Scientist: What surface does this minibinder cover on its target, a DUF3993 domain-containing protein from Bacillaceae?

Target: MKKYISIAMLVGALTFTSGCGAEISKVAEEHSQMVMSSIENKAEAKTMAVEKPNVEQLSTDLIDRIVQETDANYKVKQFQSIEEVEQHLQKVASKELSSQIADVYFEEREGGLYLVPTELFPWVNTDKPYELEQISEFEYKLTQSNQSDLYGTYTIDIDFIYENNHWIIKNFEIK

Starting binder: QRRLRSPLSMTREERYERVLSVLERKVAENPDDEELRALLEAVRQMGPPFNKPPPPSPDFDPRNLFKYIARYLARQ

The two are predicted to dock like this:
């Protein structure tokens, strides 16, 4: 039984390289095992530690989650309560930021949730240059100078943090 | 050293007055822009502080009003 498995050459099926490959296969197998262990450790560390946030996607996604589809009276179609839209925002933003945004742009009334039709806060323009600073393994800061008719010339700082195995927007400041 | 107030801390009344003021200026600067004029009229009809839904208008989609506000206010 075990002899048949050895003859099945699970490694030998990998030794299509035949004779010369047999010696190389033994060395490659040991090398491969050491390399695989090293790669797994580096890959785990890299996956947990080195992966950068997609700051443009996060920044755009936050706005997309605010600009909800509504009827002609601004009744939000997808959600019926502040809590629901806060949880939706929390997929890309901190709990505190999500609550602040919901308080500005949404209003719960009898019969559902309504969008408050006001201007968006000043934000990053992803089509223009910005600075991205690594603060730590789990924190990045975006900085951009920009201009808006409502806010004039401004500098925005956006703080991104890694929490619960994904990146979110923690906060932003306007200067 | 000077710290600006958070845009998320403005009241709805302050936001309405700012939007209205900027739109009135933009319309004065662009008298032939019919879309901008329709937006200003819609904001006026909503009343402070955005208390009423805008009237239906063929010139813009009221479901996306603040997208339209942002678009027009970002124009030169």
């Amino acid at each position: 039984m075990k002899k048949y498995i050895s003859i099945a050459m699970l490694v030998g099926a990998l030794t299509f390289t035949s004779g010369c490959g047999a010696e190389i296969s033994k060395v490659a197998e040991e090398h491969s095992q050491m390399v695989m262990s090293s790669i797994e450790n580096k890959a785990e560390a890299k996956t947990m530690a080195v992966e950068k946030p997609n700051v443009e996607q996060l920044s755009t996604d936050l706005i997309d989650r605010i600009v909800q589809e509504t009827d002609a009276n601004y009744k939000v179609k997808q959600f019926q309560s502040i809590e629901e839209v806060e949880q939706h925002l929390q997929k890309v933003a901190s709990k505190e930021l999500s609550s602040q945004i919901a308080d500005v742009y949404f209003e719960e009334r009898e019969g559902g949730l309504y969008l408050v039709p006001t201007e968006l806060f000043p934000w990053v323009n992803t089509d223009k240059p910005y600075e991205l600073e690594q603060i730590s393994e789990f924190e990045y800061k975006l900085t951009q100078s920009n201009q808006s008719d409502l806010y004039g010339t401004y500098t925005i700082d956006i703080d991104f943090i890694y929490e619960n195995n994904h990146w979110i927007i923690k906060n932003f400041e306007i200067k | 050293q000077r710290r600006l107030r958070s845009p998320l801390s403005m009241t709805r009344e302050e936001r309405y007055e700012r939007v209205l003021s900027v739109l009135e200026r933009k319309v004065a600067e662009n008298p032939d822009d019919e879309e901008l004029r329709a937006l200003l009229e819609a904001v006026r009809q909503m009343g402070p502080p955005f208390n009423k839904p805008p009237p239906p208008s063929p010139d813009f989609d009221p479901r996306n009003l603040f997208k339209y506000i942002a678009r027009y206010l970002a124009r030169q």

Colleague: It covers the target's V116 to P122 loop, nearby hydrophobic residues including L150, Y151 and F172, and the acidic E107 and D149. All structures and outcomes here are computed, not measured.

Scientist: Round one mutates the binder with M10F and F66I. Loop residue M10 grazes target Y151; F66, in helix 3, contacts target V67 and L115. Keep, cut, or indifferent?

Colleague: Keep; predicted binding improves, making this the incumbent. F10 rests against target Y151, and binder I66 against target Y105, L115 and L120. Either mutation could be improving the hydrophobic fit.

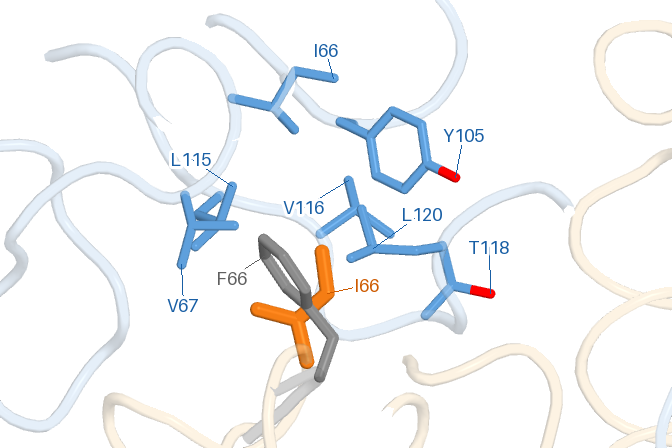
F66I, old side chain gray and new orange, with target Y105, L115 and L120 in blue. Here and below, any dashes link polar atoms that lie close in one sampled model; some don't hold up in repeat predictions, and the text doesn't count them.

Scientist: Does A70M damage the interface? Binder A70, in helix 3, touches target L120.

Colleague: No, predicted binding holds, and the incumbent stays. Methionine also reaches target V67, without evident benefit.

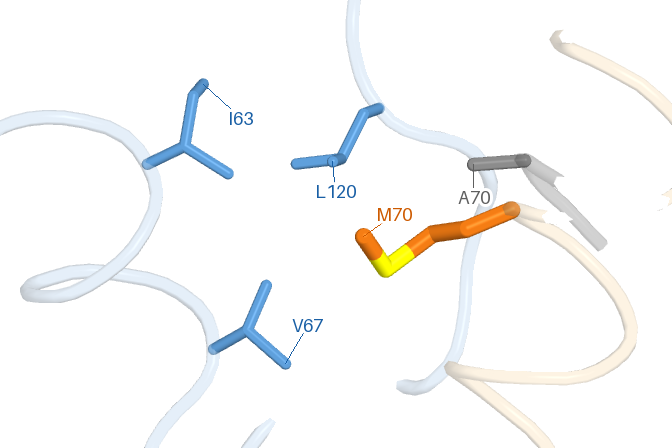
A70M with target I63, V67 and L120.

Scientist: Would you expect Q1M, P7F and I66A to destabilise the complex? Binder Q1 grazes target K175, loop residue P7 contacts target F121, P122, Y151, F172 and I174, and binder I66 has its round-one contacts.

Colleague: Yes, predicted stability falls. The binder shifts: M1 has no steady partner, F7 loses target F172 and I174, and A66 touches only target P117. Both hydrophobic sites may fit less well.

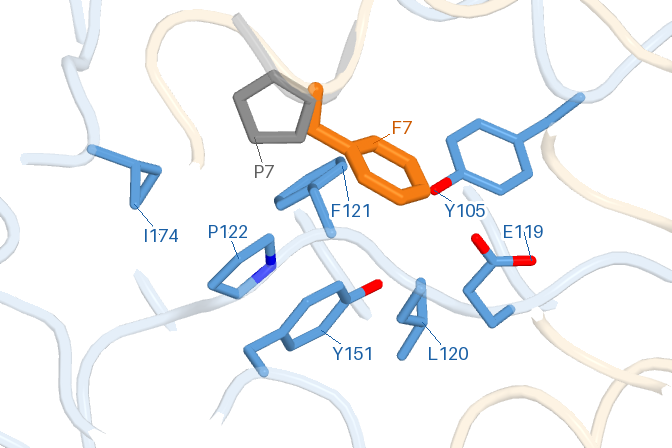
P7F with target F121, P122 and Y151.

Scientist: Would P7A, D59Y and I66A bind better or worse than the incumbent? Binder P7 and I66 sit as before; loop residue D59 has no lasting contact.

Colleague: Far worse, by prediction, with no reliable placement. Trimming two packing residues is a plausible cause, though no mutation is isolated.

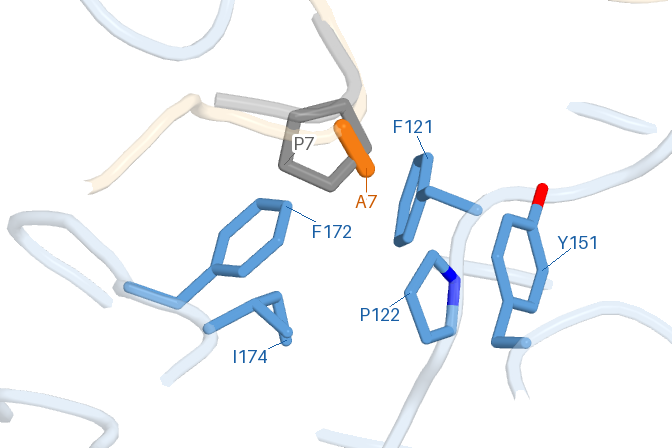
P7A with target F121, P122 and F172.

Scientist: Is binding preserved, improved, or reduced following R2Y and R15D? Binder loop residue R2 lacks a steady partner; R15, in helix 1, contacts target V104 and T118 and salt-bridges E119.

Colleague: Greatly reduced in the prediction, leaving the pose uncertain. Aspartate might repel target E119, though R2Y could contribute.

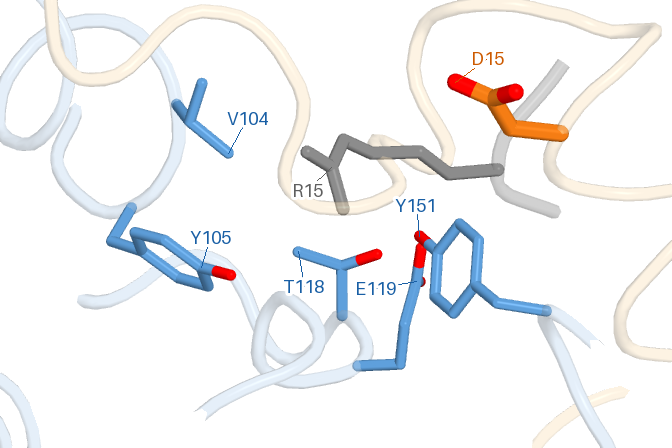
R15D laid onto the earlier pose, with target V104, T118 and E119.

Scientist: Are P7M, R15L and R25Y together better, worse, or the same? Binder P7 and R15 have the contacts described; R25, in helix 1, brushes target D149.

Colleague: Predicted binding is far worse, without a dependable pose. Losing proline's rigidity or R15's charge could explain it.

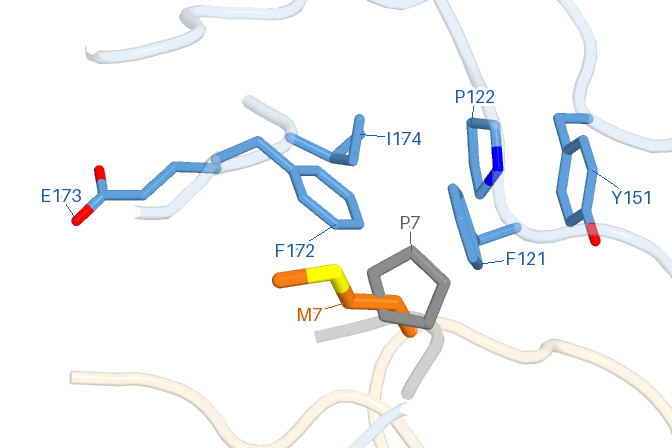
P7M with target F121, F172 and I174.

Scientist: Give me a call on R63A. Binder R63, in helix 3, contacts target T70, D71 and A72, near the similarly charged K77.

Colleague: Indifferent; predicted binding is flat, so the incumbent stands. A63 hydrogen-bonds through its backbone to target T70. Relieved repulsion may offset lost packing.

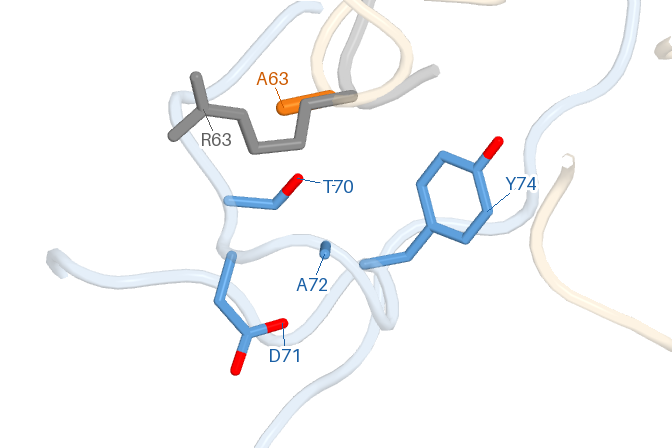
R63A with target T70, D71 and A72.

Scientist: Do R18Y, K26R and L65V damage the interface? In binder helix 1, R18 contacts target L150 and Y151, and K26 salt-bridges target D149. In helix 3, L65 skims target Y74 and P117.

Colleague: Yes, predicted binding suffers badly. With no trustworthy pose, contacts cannot tell us which mutation is responsible.

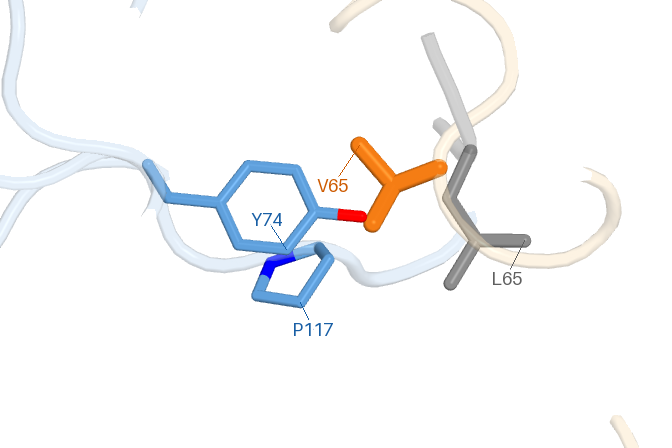
L65V laid onto the earlier pose, with target Y74 and P117.

Scientist: Would L4R and V22F destabilise the complex? Binder loop residue L4 touches target K175; V22, in helix 1, touches target D149 and L150.

Colleague: No, modelled stability stays about the same, and neither is adopted. R4 adds target Y154, I174 and a hydrogen bond to T153's backbone, while F22 keeps valine's partners. Binder L73 loses a backbone bond to target D149, perhaps cancelling any gain.

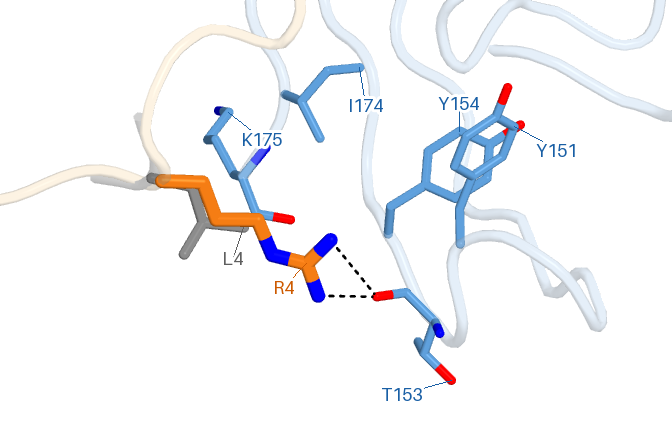
L4R with target T153, Y154, I174 and K175.

Scientist: Would F10P bind better or worse? It replaces the binder's ring against target Y151.

Colleague: Worse than the incumbent, computationally. Proline makes no lasting contact, and binder L8 loses target I101, suggesting that the loop's packing is disturbed.

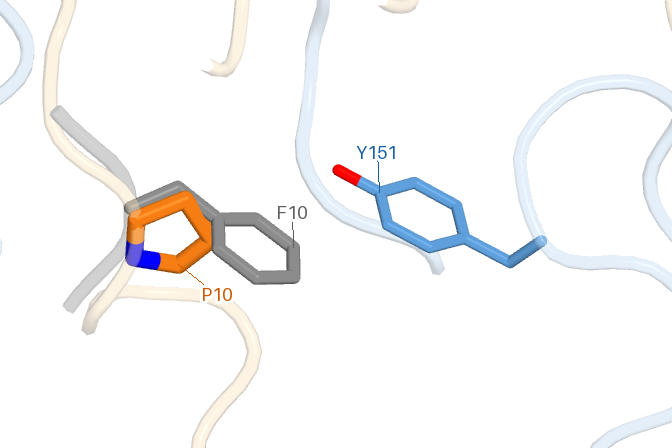
F10P with target Y151.

Scientist: Is binding preserved, improved, or reduced following L65I, where the binder's leucine only skims target Y74 and P117?

Colleague: Preserved, in the prediction; the incumbent remains. Isoleucine sits more firmly against both, but that apparently matters little.

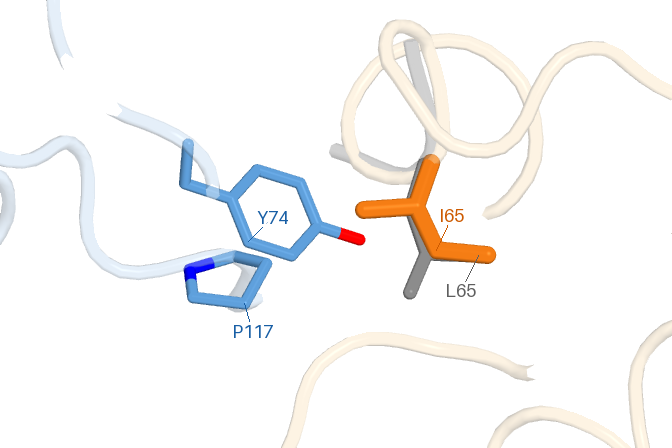
L65I with target Y74 and P117.

Scientist: Are Q1K, R15K and R25K better, worse, or the same? Binder Q1 and R25 brush target K175 and D149 respectively; R15 pairs with target E119.

Colleague: Worse for predicted binding. The pose shifts, and K1 and K25 lack steady partners. K15 keeps the salt bridge and adds a hydrogen bond to target E119's backbone, so the contacts offer no clear explanation.

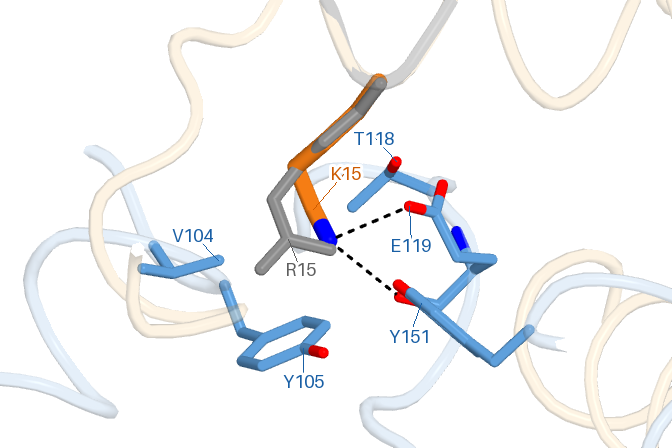
R15K with target V104, T118 and E119.

Scientist: Keep, cut, or indifferent on R18V alone? That binder arginine lies against target L150 and Y151.

Colleague: Cut; predicted binding worsens, and the placement is uncertain. Short, branched valine probably cannot reproduce arginine's long, flexible reach, and it suits helices less well.

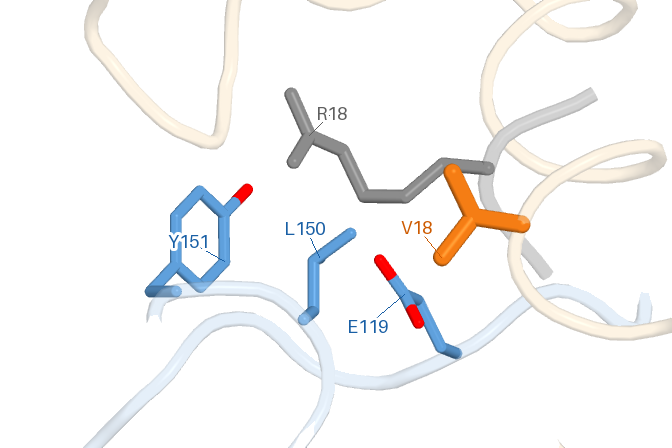
R18V with target E119, L150 and Y151.

Scientist: Do R63A, I66P and A70M damage the interface? Binder R63 contacts target T70 to A72, binder I66 meets target Y105, L115 and L120, and A70 touches that same L120.

Colleague: No, predicted binding benefits, and this becomes the incumbent. A63 touches target D71, P66 meets target Y74 and P117, and M70 covers target Y105, L115, P117 and L120. Binder K67 gains a salt bridge to target E69. R63A and A70M were each neutral alone, so proline or the combination seems responsible, perhaps because methionine fills the patch isoleucine vacates.

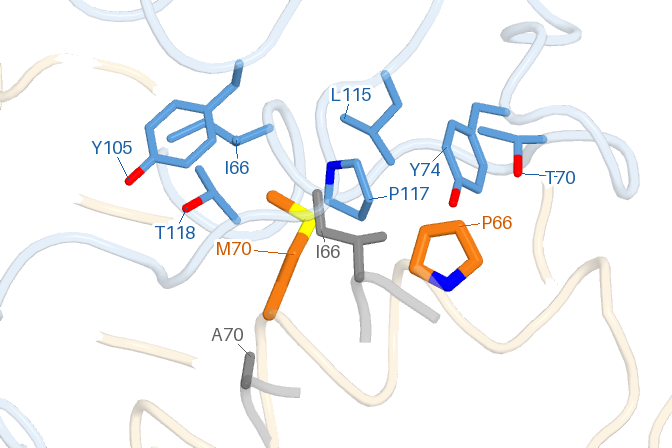
I66P and A70M, the old binder laid onto the new pose, with target Y74, Y105, L115 and P117.

Scientist: Would F10I, K67M and L73V destabilise this complex? Binder F10 now only grazes target Y151; in helix 3, K67 pairs with target E69 and L73 brushes target L150.

Colleague: Yes, it is predicted to be less stable. I10 and V73 keep those faint contacts, while M67 loses the salt bridge and merely skims target V67. The lost charge may matter, but binder helix 1 also sheds some packing.

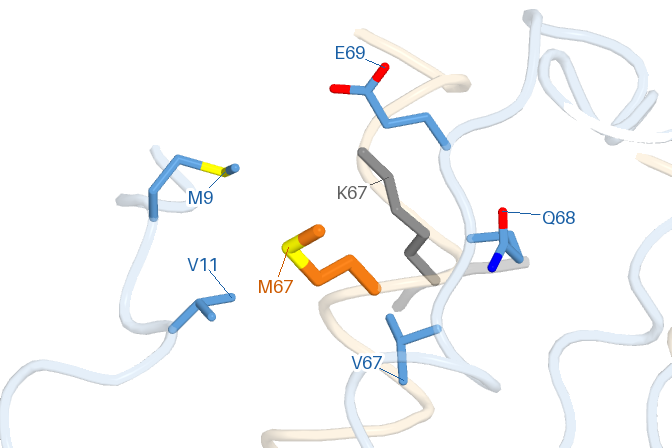
K67M with target V67, Q68 and E69.

Scientist: Would P49D bind better or worse than the incumbent? This binder loop proline has no steady target contact.

Colleague: Far better, by prediction, so it is carried forward. D49 only grazes target V116, which hardly explains the gain. Binder F50 now meets V116 too, P53 meets target Y74, and Q76 forms a backbone hydrogen bond with target D149. Replacing proline may let the loop settle more favorably.

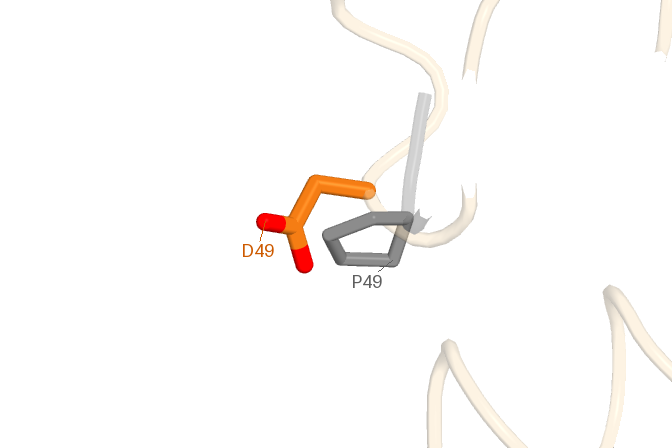
P49D, with no target residue close enough to be drawn.

Scientist: Which design is best overall?

Colleague: That one, carrying M10F, P49D, R63A, F66P and A70M. It is predicted to bind far better than the start, with a confidently modelled interface.

Final binder: QRRLRSPLSFTREERYERVLSVLERKVAENPDDEELRALLEAVRQMGPDFNKPPPPSPDFDPANLPKYIMRYLARQ

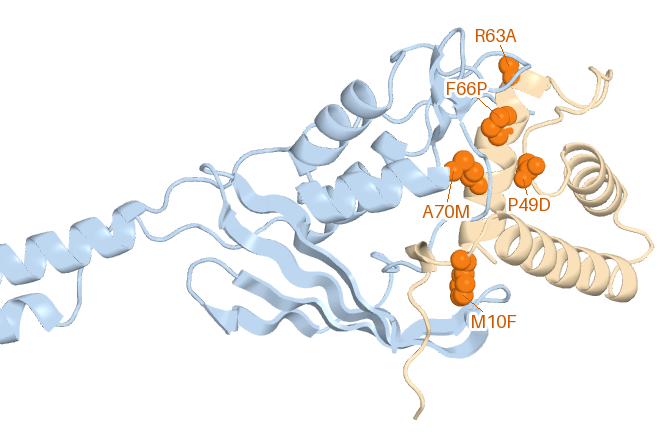
The final complex, target pale blue and binder pale orange, with side chains that differ from the start as orange spheres.

Scientist: What does this target want from a binder?

Colleague: The predictions favor hydrophobic packing bordered by complementary charges. Binder P7 and L8 supply nonpolar side chains for target F121 and F172, and F10 an aromatic ring for target Y151. Long, positive side chains suit helix 1: R15 pairs with target E119, K26 with target D149, and R18 lies along target L150 and Y151.

In helix 3, they favor compact P66 against target Y74 and P117, combined with flexible M70 at target Y105, L115 and L120, and positive K67 near target E69. At binder position 49, aspartate is strongly preferred to proline, while positions 63 and 65 tolerate some change.

They disfavor proline at binder position 10 and valine at 18. Replacing P7 or R15, even with lysine at 15, or putting alanine at 66 also looks risky, though that evidence comes only from combined mutations.